# Swaps in a minibinder against a bacterial DUF1343 protein

The target is a DUF1343 domain-containing protein from bacteria.

Target sequence: MLHKLPLTGIDFLLKDEKLLYHLAKKRIGILTNQSALTRDYKPTAQALSERLRAALTCILTPEHGWSGFIPEGVKVSDGFDSQLGLPIFSLYGMRQKSLHEIDIDTLIIDLQDVGLRCYTYTATCAKVLEACAGSSLEIIVCDRPNPLGPKQKGPALDPHYRSFVGYLDVPFQHGQTIGELLSTYNQPLKLPLTVIPCQHDHKPYEYPWIPPSPNLPSWDSVLLYPALVFLEGTNISEGRGTSLPFTCLGAPGLDHQKLVDFINRMDGIHARPILFTPQSGDLRGKECQGAHLFITDLNKLDSFSSGLKILEFLKRNYSPFEWTEMLDNQRGYFIDYLLGTDSYRKQLEVEILPGSPLAIL

Starting binder: SDDDNLTPEERRKKGRFSRKPVRRLLEFGGVPDDEDEAIEMIMEEPIIRDKINSLSPEARQNALDALREVVREHQEEVEEMRR

Computed backbone of the complex, before any changes:
């Protein structure tokens, strides 16, 4: 049975004849990636090109390596989409000031976020808004549903830990859409920003997940991401470089049966023991003992809380356990930036005391 | 890798650092094919720039060499995924 994708901001934009008439007079860039699709599985850039024709002048992407060639000696763009006949600009290859060198008066944003403060698309978009501050650039956000739904989990951002993995002043699992986040972020910037809303249906597994990243290939992976992303701040694998990214965890010499028994006491999640050898990253080529995770009851699943318990288990039961340091000559740890606070790591370094904020873990 | 065999004190002395934060930065934004341009991009992050710039000249050079190695590894991983 062929499913149609949920209606998103791009679908409503394409039906708004008054807005399309306005946009047809503009010079438009689209900030998107190849996973942003209309409800009929058409790439957003293609759908906009068909309706806006010459008004759409370029593609911007948070990713390097969009299809196409850059002619030798040309440094205006990072690529070229030969199908659409449009230049492509990568935002990592484009510093904030170089955005002003692109000849556009309107920017349309269409990106699928994943619902966590530490996912870099929201930071990228916030930096784009900052780069546009003081200009007359019109911004239109084609909103998309938050796949984690509206619940908020985890700490607020401590400004000391603001970084590329925690930029917006929101809870770790913020419960908002990218359109809502950017509308709030724009309040002090006062750019002419319009959000075209989406249906706010949180319906995991009811339609195909279109991965915004190769490491989030499935509904399981994005729903378990809040549980496993903290492992990036440790020497434990989160499944990168395997067929199970963000759906398994492990490390060399880990007692995986003990880990599995621990996880199987939690509601909404189930684990089986596995062996795997990552093909990339710090544990490349090393056999890891670990757990493959399954979601057994979506209504009982609390990935953030489960992730903290798993992290505590690993700290206490895996003797080689190490926190990832930020840099050699500092005492900072990457997990503090991922979480936006050092409170959780510090609590795990000492015994939990009665009345501690972490006692409810 | 040589970093796996070093104590934290030895890493500070060599100007080495954990690769995971840099890999995370490269993963979602891509990286220019030119290594010098990639290093400039990475160095625009304040938490990386400020740390590297606080190092002695010898340790700073070692840290920059380590960044080039991370960039090359990432570029190799991207090439393998395209195949």
């Amino acid at each position: 049975m062929l499913h149609k994708l949920p209606l998103t901001g791009i679908d409503f934009l394409l039906k708004d004849e008054k807005l399309l008439y306005h946009l047809a007079k503009k010079r438009i860039g689209i900030l998107t990636n190849q996973s942003a699709l209309t409800r009929d599985y058409k790439p957003t850039a293609q759908a906009l090109s068909e309706r806006l024709r010459a008004a759409l002048t370029c593609i911007l992407t948070p990713e390097h390596g969009w299809s196409g060639f850059i002619p030798e000696g040309v440094k205006v763009s990072d690529g070229f989409d030969s199908q659409l006949g449009l230049p492509i600009f990568s935002l990592y290859g484009m510093r904030q000031k170089s955005l002003h060198e692109i000849d556009i008066d309107t920017l349309i944003i269409d990106l699928q976020d994943v619902g966590l403060r530490c996912y870099t698309y929201t930071a990228t978009c916030a930096k784009v808004l900052e780069a546009c501050a003081g200009s007359s650039l019109e911004i239109i956000v084609c909103d998309r549903p938050n796949p984690l739904g509206p619940k908020q989990k985890g700490p607020a951002l401590d400004p000391h830990y603001r970084s590329f993995v925690g930029y917006l002043d929101v809870p770790f699992q913020h419960g908002q859409t990218i359109g809502e986040l950017l509308s709030t972020y724009n309040q002090p910037l006062k750019l002419p920003l319009t959000v075209i809303p989406c249906q706010h249906d949180h319906k995991p597994y009811e339609y195909p997940w279109i991965p915004p990243s190769p490491n989030l290939p499935s509904w399981d992976s994005v729903l378990l991401y809040p549980a496993l992303v903290f492992l990036e701040g440790t020497n434990i694998s989160e499944g990168r470089g395997t067929s199970l990214p963000f759906t398994c965890l492990g490390a060399p010499g880990l007692d995986h049966q003990k880990l599995v028994d621990f996880i199987n006491r939690m509601d909404g999640i189930h684990a089986r023991p596995i062996l795997f050898t990552p093909q990339s990253g710090d544990l490349r080529g090393k056999e890891c003992q670990g757990a493959h995770l399954f979601i057994t009851d979506l209504n009982k699943l609390d990935s953030f809380s489960s992730g903290l318990k798993i992290l505590e288990f690993l700290k206490r039961n895996y003797s080689p356990f190490e926190w990832t340091e930020m840099l050699d000559n500092q005492r900072g740890y990457f997990i503090d930036y991922l979480l936006g606070t050092d409170s959780y790591r510090k609590q795990l370094e000492v015994e939990i005391l009665p009345g501690s904020p972490l006692a409810i873990l | 890798s040589d970093d796996d065999n070093l104590t934290p004190e030895e890493r500070r002395k060599k100007g080495r650092f954990s690769r995971k934060p840099v890999r995370r930065l490269l993963e979602f934004g891509g990286v220019p094919d030119d290594e010098d341009e990639a290093i400039e991009m990475i160095m625009e992050e304040p938490i990386i720039r400020d740390k590297i710039n606080s190092l002695s000249p010898e340790a700073r050079q070692n840290a920059l060499d380590a960044l080039r190695e991370v960039v090359r590894e990432h570029q190799e991983e991207v090439e393998e995924m395209r195949r």

All structures and outcomes here are computed, and no affinity has been measured.

## 1. R16→H/K20→H

Binder R16 has no steady target contact. Binder K20, in helix 2, hydrogen-bonds to the backbone of target L231 and T234 and lies against target E232, D282 and T324. The variant ranks lower than the baseline, the best design so far, and is dropped. It has no reliable pose. Histidine, shorter and mostly neutral, probably cannot reach the carbonyls that lysine serves, though the swaps are not separated.

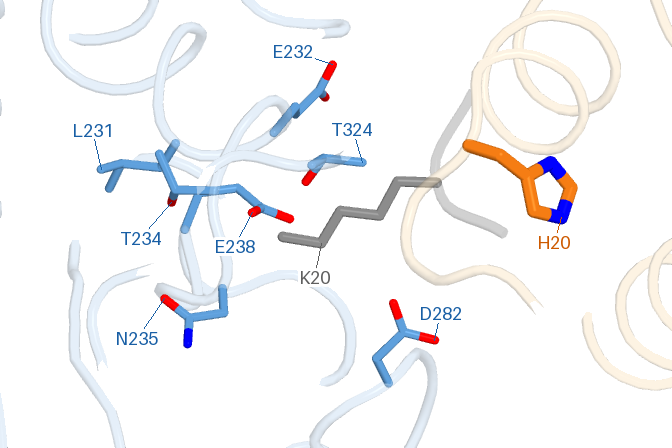
K20→H beside target L231, E232, T234 and D282, with the old side chain gray, the new one orange and target residues blue. Throughout, dashed lines are the polar contacts of just the one model drawn; the text goes by what most predictions agree on, which may be fewer bonds.

## 2. L25→I/E40→Q

Binder L25 rests on target Y92 and F164, while binder E40 grazes target R95. The pair is predicted to be harmless but brings no gain, so the baseline stays. I25 meets the same two rings, which apparently accept either aliphatic shape, and Q40 makes no lasting contact.

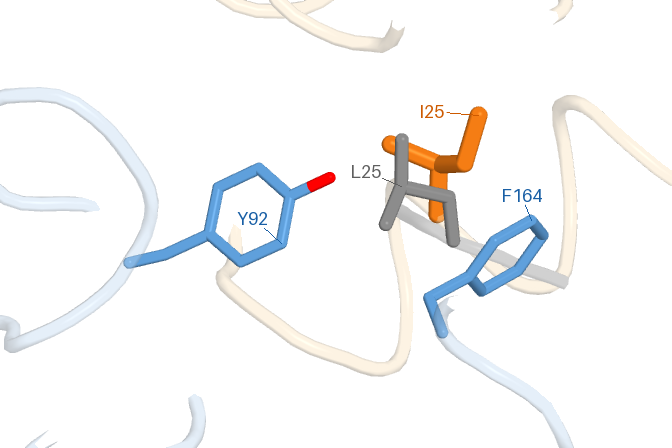
L25→I beside target Y92 and F164.

## 3. K20→Y/P21→S

Binder K20 supplies hydrogen bonds to the target backbone, and its neighbor P21 sits against target M326 and F334. This variant is expected to be a much weaker binder and is discarded. Its placement is uncertain, but a ring instead of an amine and a hydroxyl facing nonpolar residues could each be costly.

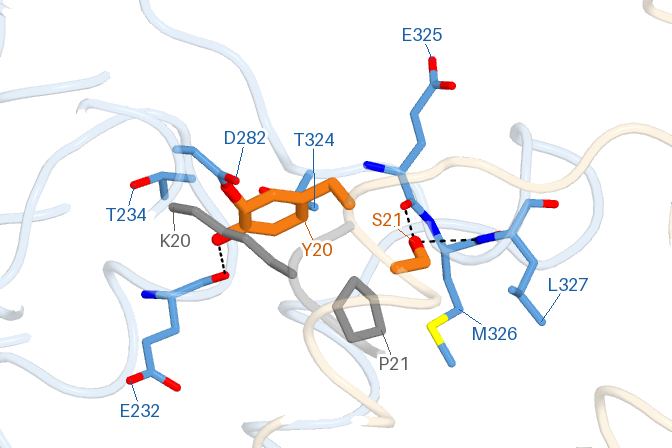
K20→Y/P21→S near target E232, T234, T324 and M326.

## 4. E27→P/I47→S

Binder E27 forms a salt bridge with target R240, and binder I47, in helix 4, contacts target M326 and Y337. The variant ranks far lower and is dropped. No dependable complex emerges. Proline removes the charge and may distort helix 2, while serine offers little hydrophobic surface.

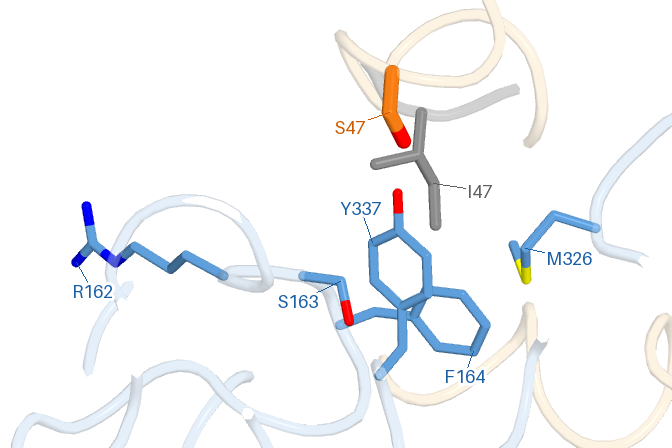
I47→S near target F164, M326 and Y337, with the variant overlaid on the baseline's pose.

## 5. I52→A

Binder I52, in helix 4, has no consistent target partner. Shortening it is predicted to be harmless, and the baseline is unchanged. A52 only brushes target L327, suggesting that the interface needs little from this side chain.

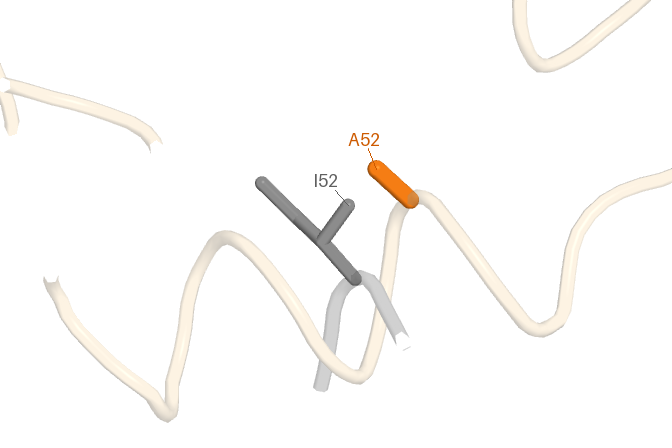
I52→A, with no target residue close enough to draw.

## 6. R24→E

Binder R24 reaches from helix 2 to hydrogen-bond with target Y225 and the backbone of target C118. It also forms a salt bridge with target E232 and lies along target F164, V165 and F334, despite the like charge of target R240 nearby. The swap is predicted to diminish binding and is not kept. The variant lacks a credible pose. Glutamate probably fails because it cannot donate those hydrogen bonds and would repel E232.

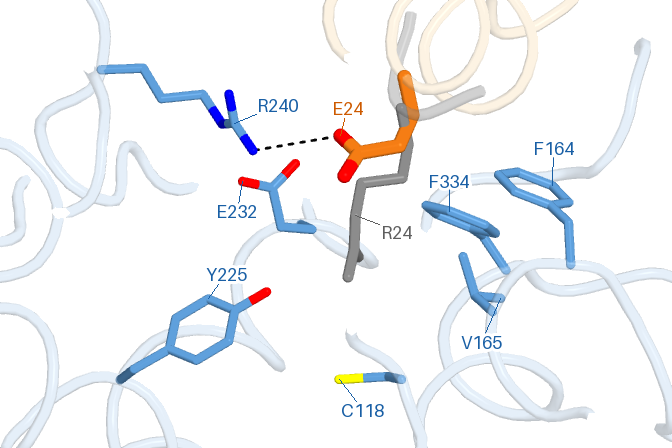
R24→E among target C118, F164, Y225, E232 and R240.

## 7. G15→I/E27→F/P32→G/E37→M

In the binder, G15 has no steady contact, E27 pairs with target R240, and P32 and E37 skim target H64 and R95, respectively. Together the swaps are predicted to be very harmful, and none is kept. The model cannot place the variant confidently. The lost salt bridge is one suspect, and altered loop flexibility at binder positions 15 and 32 is another.

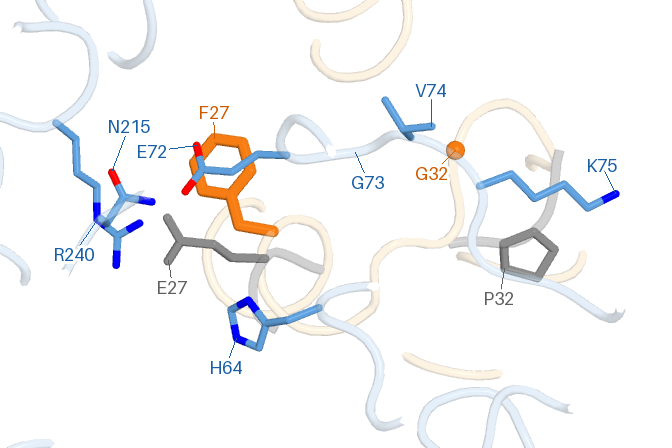
E27→F/P32→G near target H64, N215 and R240.

## 8. R11→W/S18→A/K20→I/L25→F

Binder R11 makes no steady contact, and binder S18 lightly touches target T324 and E325. Binder K20 bonds to the target backbone, while binder L25 meets target Y92 and F164. The variant ranks far lower and is set aside. With no trustworthy pose, the cause is unclear, although isoleucine's side chain cannot replace lysine's hydrogen bonds.

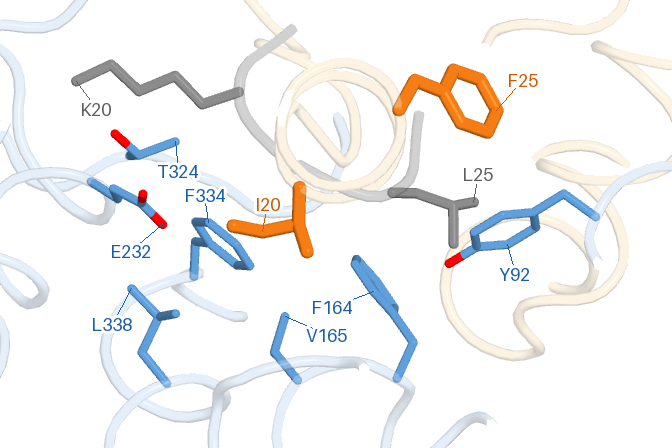
K20→I/L25→F near target Y92, F164, E232 and T324, with the variant overlaid on the baseline's pose.

## 9. I52→L/L55→I

Neither binder residue, in helix 4 and the following loop, holds a target contact. The variant ranks level with the baseline, which stays. L52 now leans on target L327, while I55 remains clear of the target. As with alanine, position 52 seems to matter little.

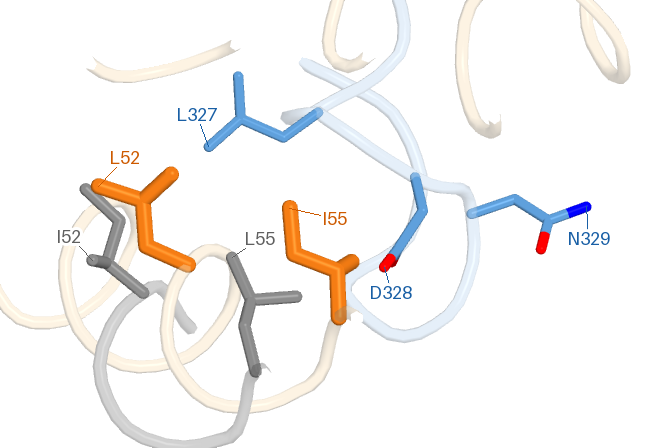
I52→L/L55→I near target L327, D328 and N329.

## 10. R11→M/R12→T/R23→Y/E27→M

Binder R11 and R12 lack steady contacts, R23 grazes target G281 and D282, and binder E27 pairs with target R240. These swaps are predicted to diminish binding sharply and are rejected. The pose is unresolved. Losing the R240 pairing may again matter, but so may removing three arginines.

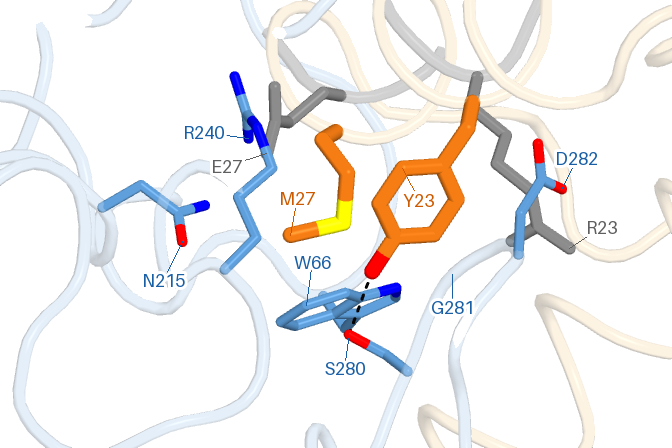
R23→Y/E27→M near target N215, R240, G281 and D282.

## 11. G29→E

Binder G29, at the end of helix 2, makes only glancing contact with target P62, E63 and Y92. The swap is predicted to boost binding greatly, and the variant becomes the baseline. E29 forms a salt bridge with target R95. Farther away, binder S18 gains hydrogen bonds to the backbone of target E325 and L327, and binder P8 meets target N329. The new charge pair probably helps, and replacing flexible glycine may also steady the helix.

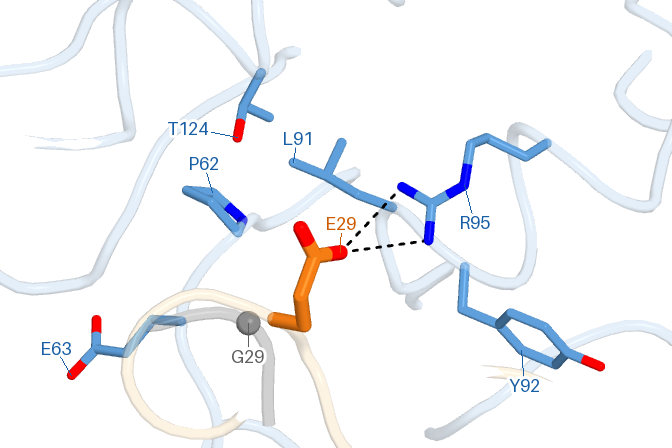
G29→E near target P62, E63, Y92 and R95.

## 12. S18→D/K51→Y

Binder S18, in the loop before helix 2, now bonds to the backbone of target E325 and L327. Binder K51 touches target L327 and pairs with target D328, but sits near the positive target R331. The variant ranks higher, and both swaps carry forward. D18 keeps the backbone bonds despite the like charge of E325, which gains a salt bridge with binder R11. Y51 lies against L327, D328 and R331. Broader packing and less repulsion may outweigh the lost D328 pairing, though neither swap is tested alone.

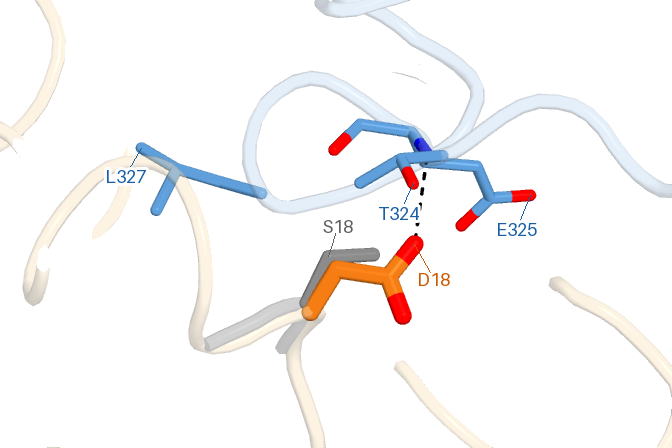
S18→D beside target T324, E325 and L327.

## 13. F28→L/E37→I/I47→R/E77→R

Binder F28 contacts target Y119 and T120, and binder I47 contacts target M326 and Y337. Binder E37 lies near the like-charged target D78, and binder E77 brushes target S280. The variant is expected to be a far weaker binder and is dropped. It finds no convincing pose. Arginine at 47 may suit that largely nonpolar patch poorly, but the other swaps could contribute.

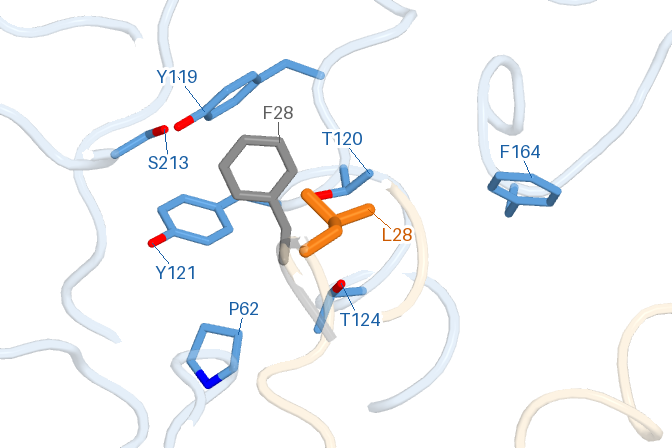
F28→L near target Y119, T120 and F164, with the variant overlaid on the baseline's pose.

## 14. R24→P/E40→R

Binder R24 holds its network with target C118, Y225 and E232, and binder E40 now hydrogen-bonds to target Y92. The pair is predicted to be very harmful, so the baseline stands. No firm pose results. Like glutamate, proline cannot supply arginine's bonds, and it probably disrupts helix 2 as well. The share due to R40 is unknown.

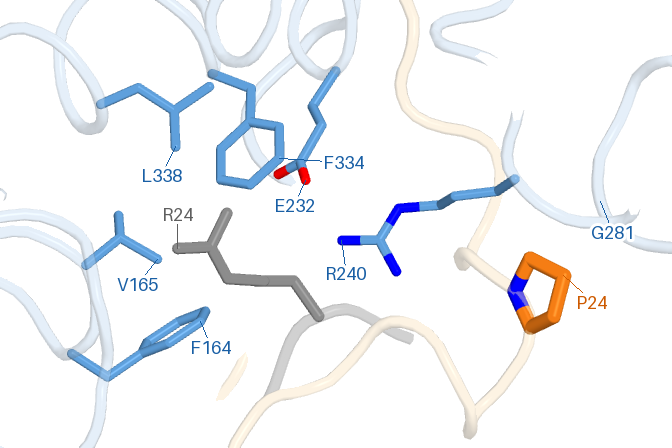
R24→P among target F164, V165, E232 and F334.

## 15. F28→M/D33→E/M43→L/H74→R

Binder F28 rests on target Y119 and T120. Binder D33 and H74 graze target H64, and binder M43 has no steady contact. The combination is predicted to be helpful and becomes the baseline. M28 touches target T120 and F164, while the other new side chains make no lasting target contact. Binder P32 settles against H64. Flexible methionine may fit this site better, but indirect effects of the other swaps cannot be excluded.

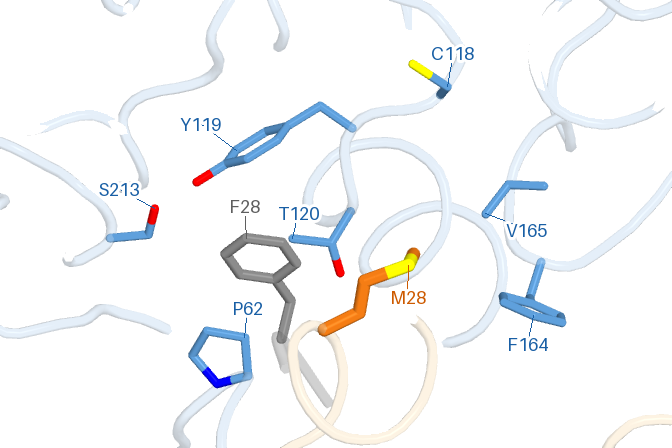
F28→M near target Y119, T120 and F164.

## The resulting design

The best design is variant 15, which carries S18→D/F28→M/G29→E/D33→E/M43→L/K51→Y/H74→R. It ranks far higher than the start, and its interface is predicted with confidence.

Final binder: SDDDNLTPEERRKKGRFDRKPVRRLLEMEGVPEDEDEAIEMILEEPIIRDYINSLSPEARQNALDALREVVRERQEEVEEMRR

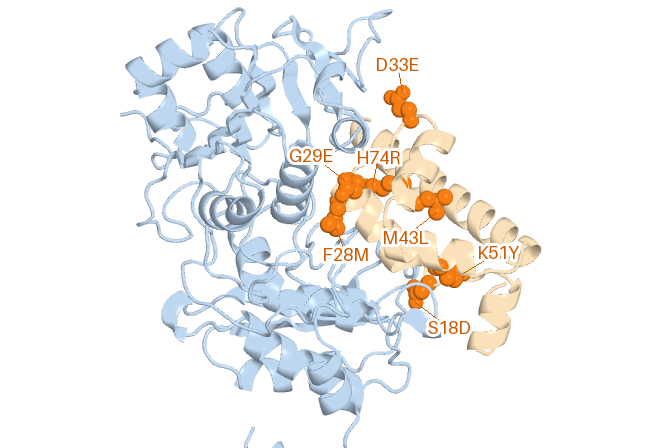
The whole final complex, with the target pale blue, the binder pale orange and side chains that differ from the start as orange spheres.

## What this target wants

The predictions favor a binder anchored by helix 2. Binder R24 has the most direct support, with a long, positive side chain that serves target C118, Y225 and E232. They also favor lysine at binder position 20 for bonds to the target backbone, and glutamate at 27 facing target R240, although neither is changed alone.

Glutamate at binder position 29 gives the largest predicted gain. In the final model it makes a backbone bond to target H64, and binder E44 pairs with target R95, so the E29 salt bridge may not be the whole explanation.

Around these polar anchors, the models favor nonpolar packing: binder P21 on target M326 and F334, binder L25 and M28 on target F164, and binder I47 on target M326 and Y337. Binder D18 and Y51, adopted together, engage the target's 324–331 loop. Binder position 25 accepts isoleucine, and 52 accepts alanine or leucine.

The predictions argue against an acid at binder position 24. With less certainty, since those swaps come in groups, they also disfavor removing the charges at 20 and 27, adding proline within helix 2, and placing polar or charged side chains at 21 or 47.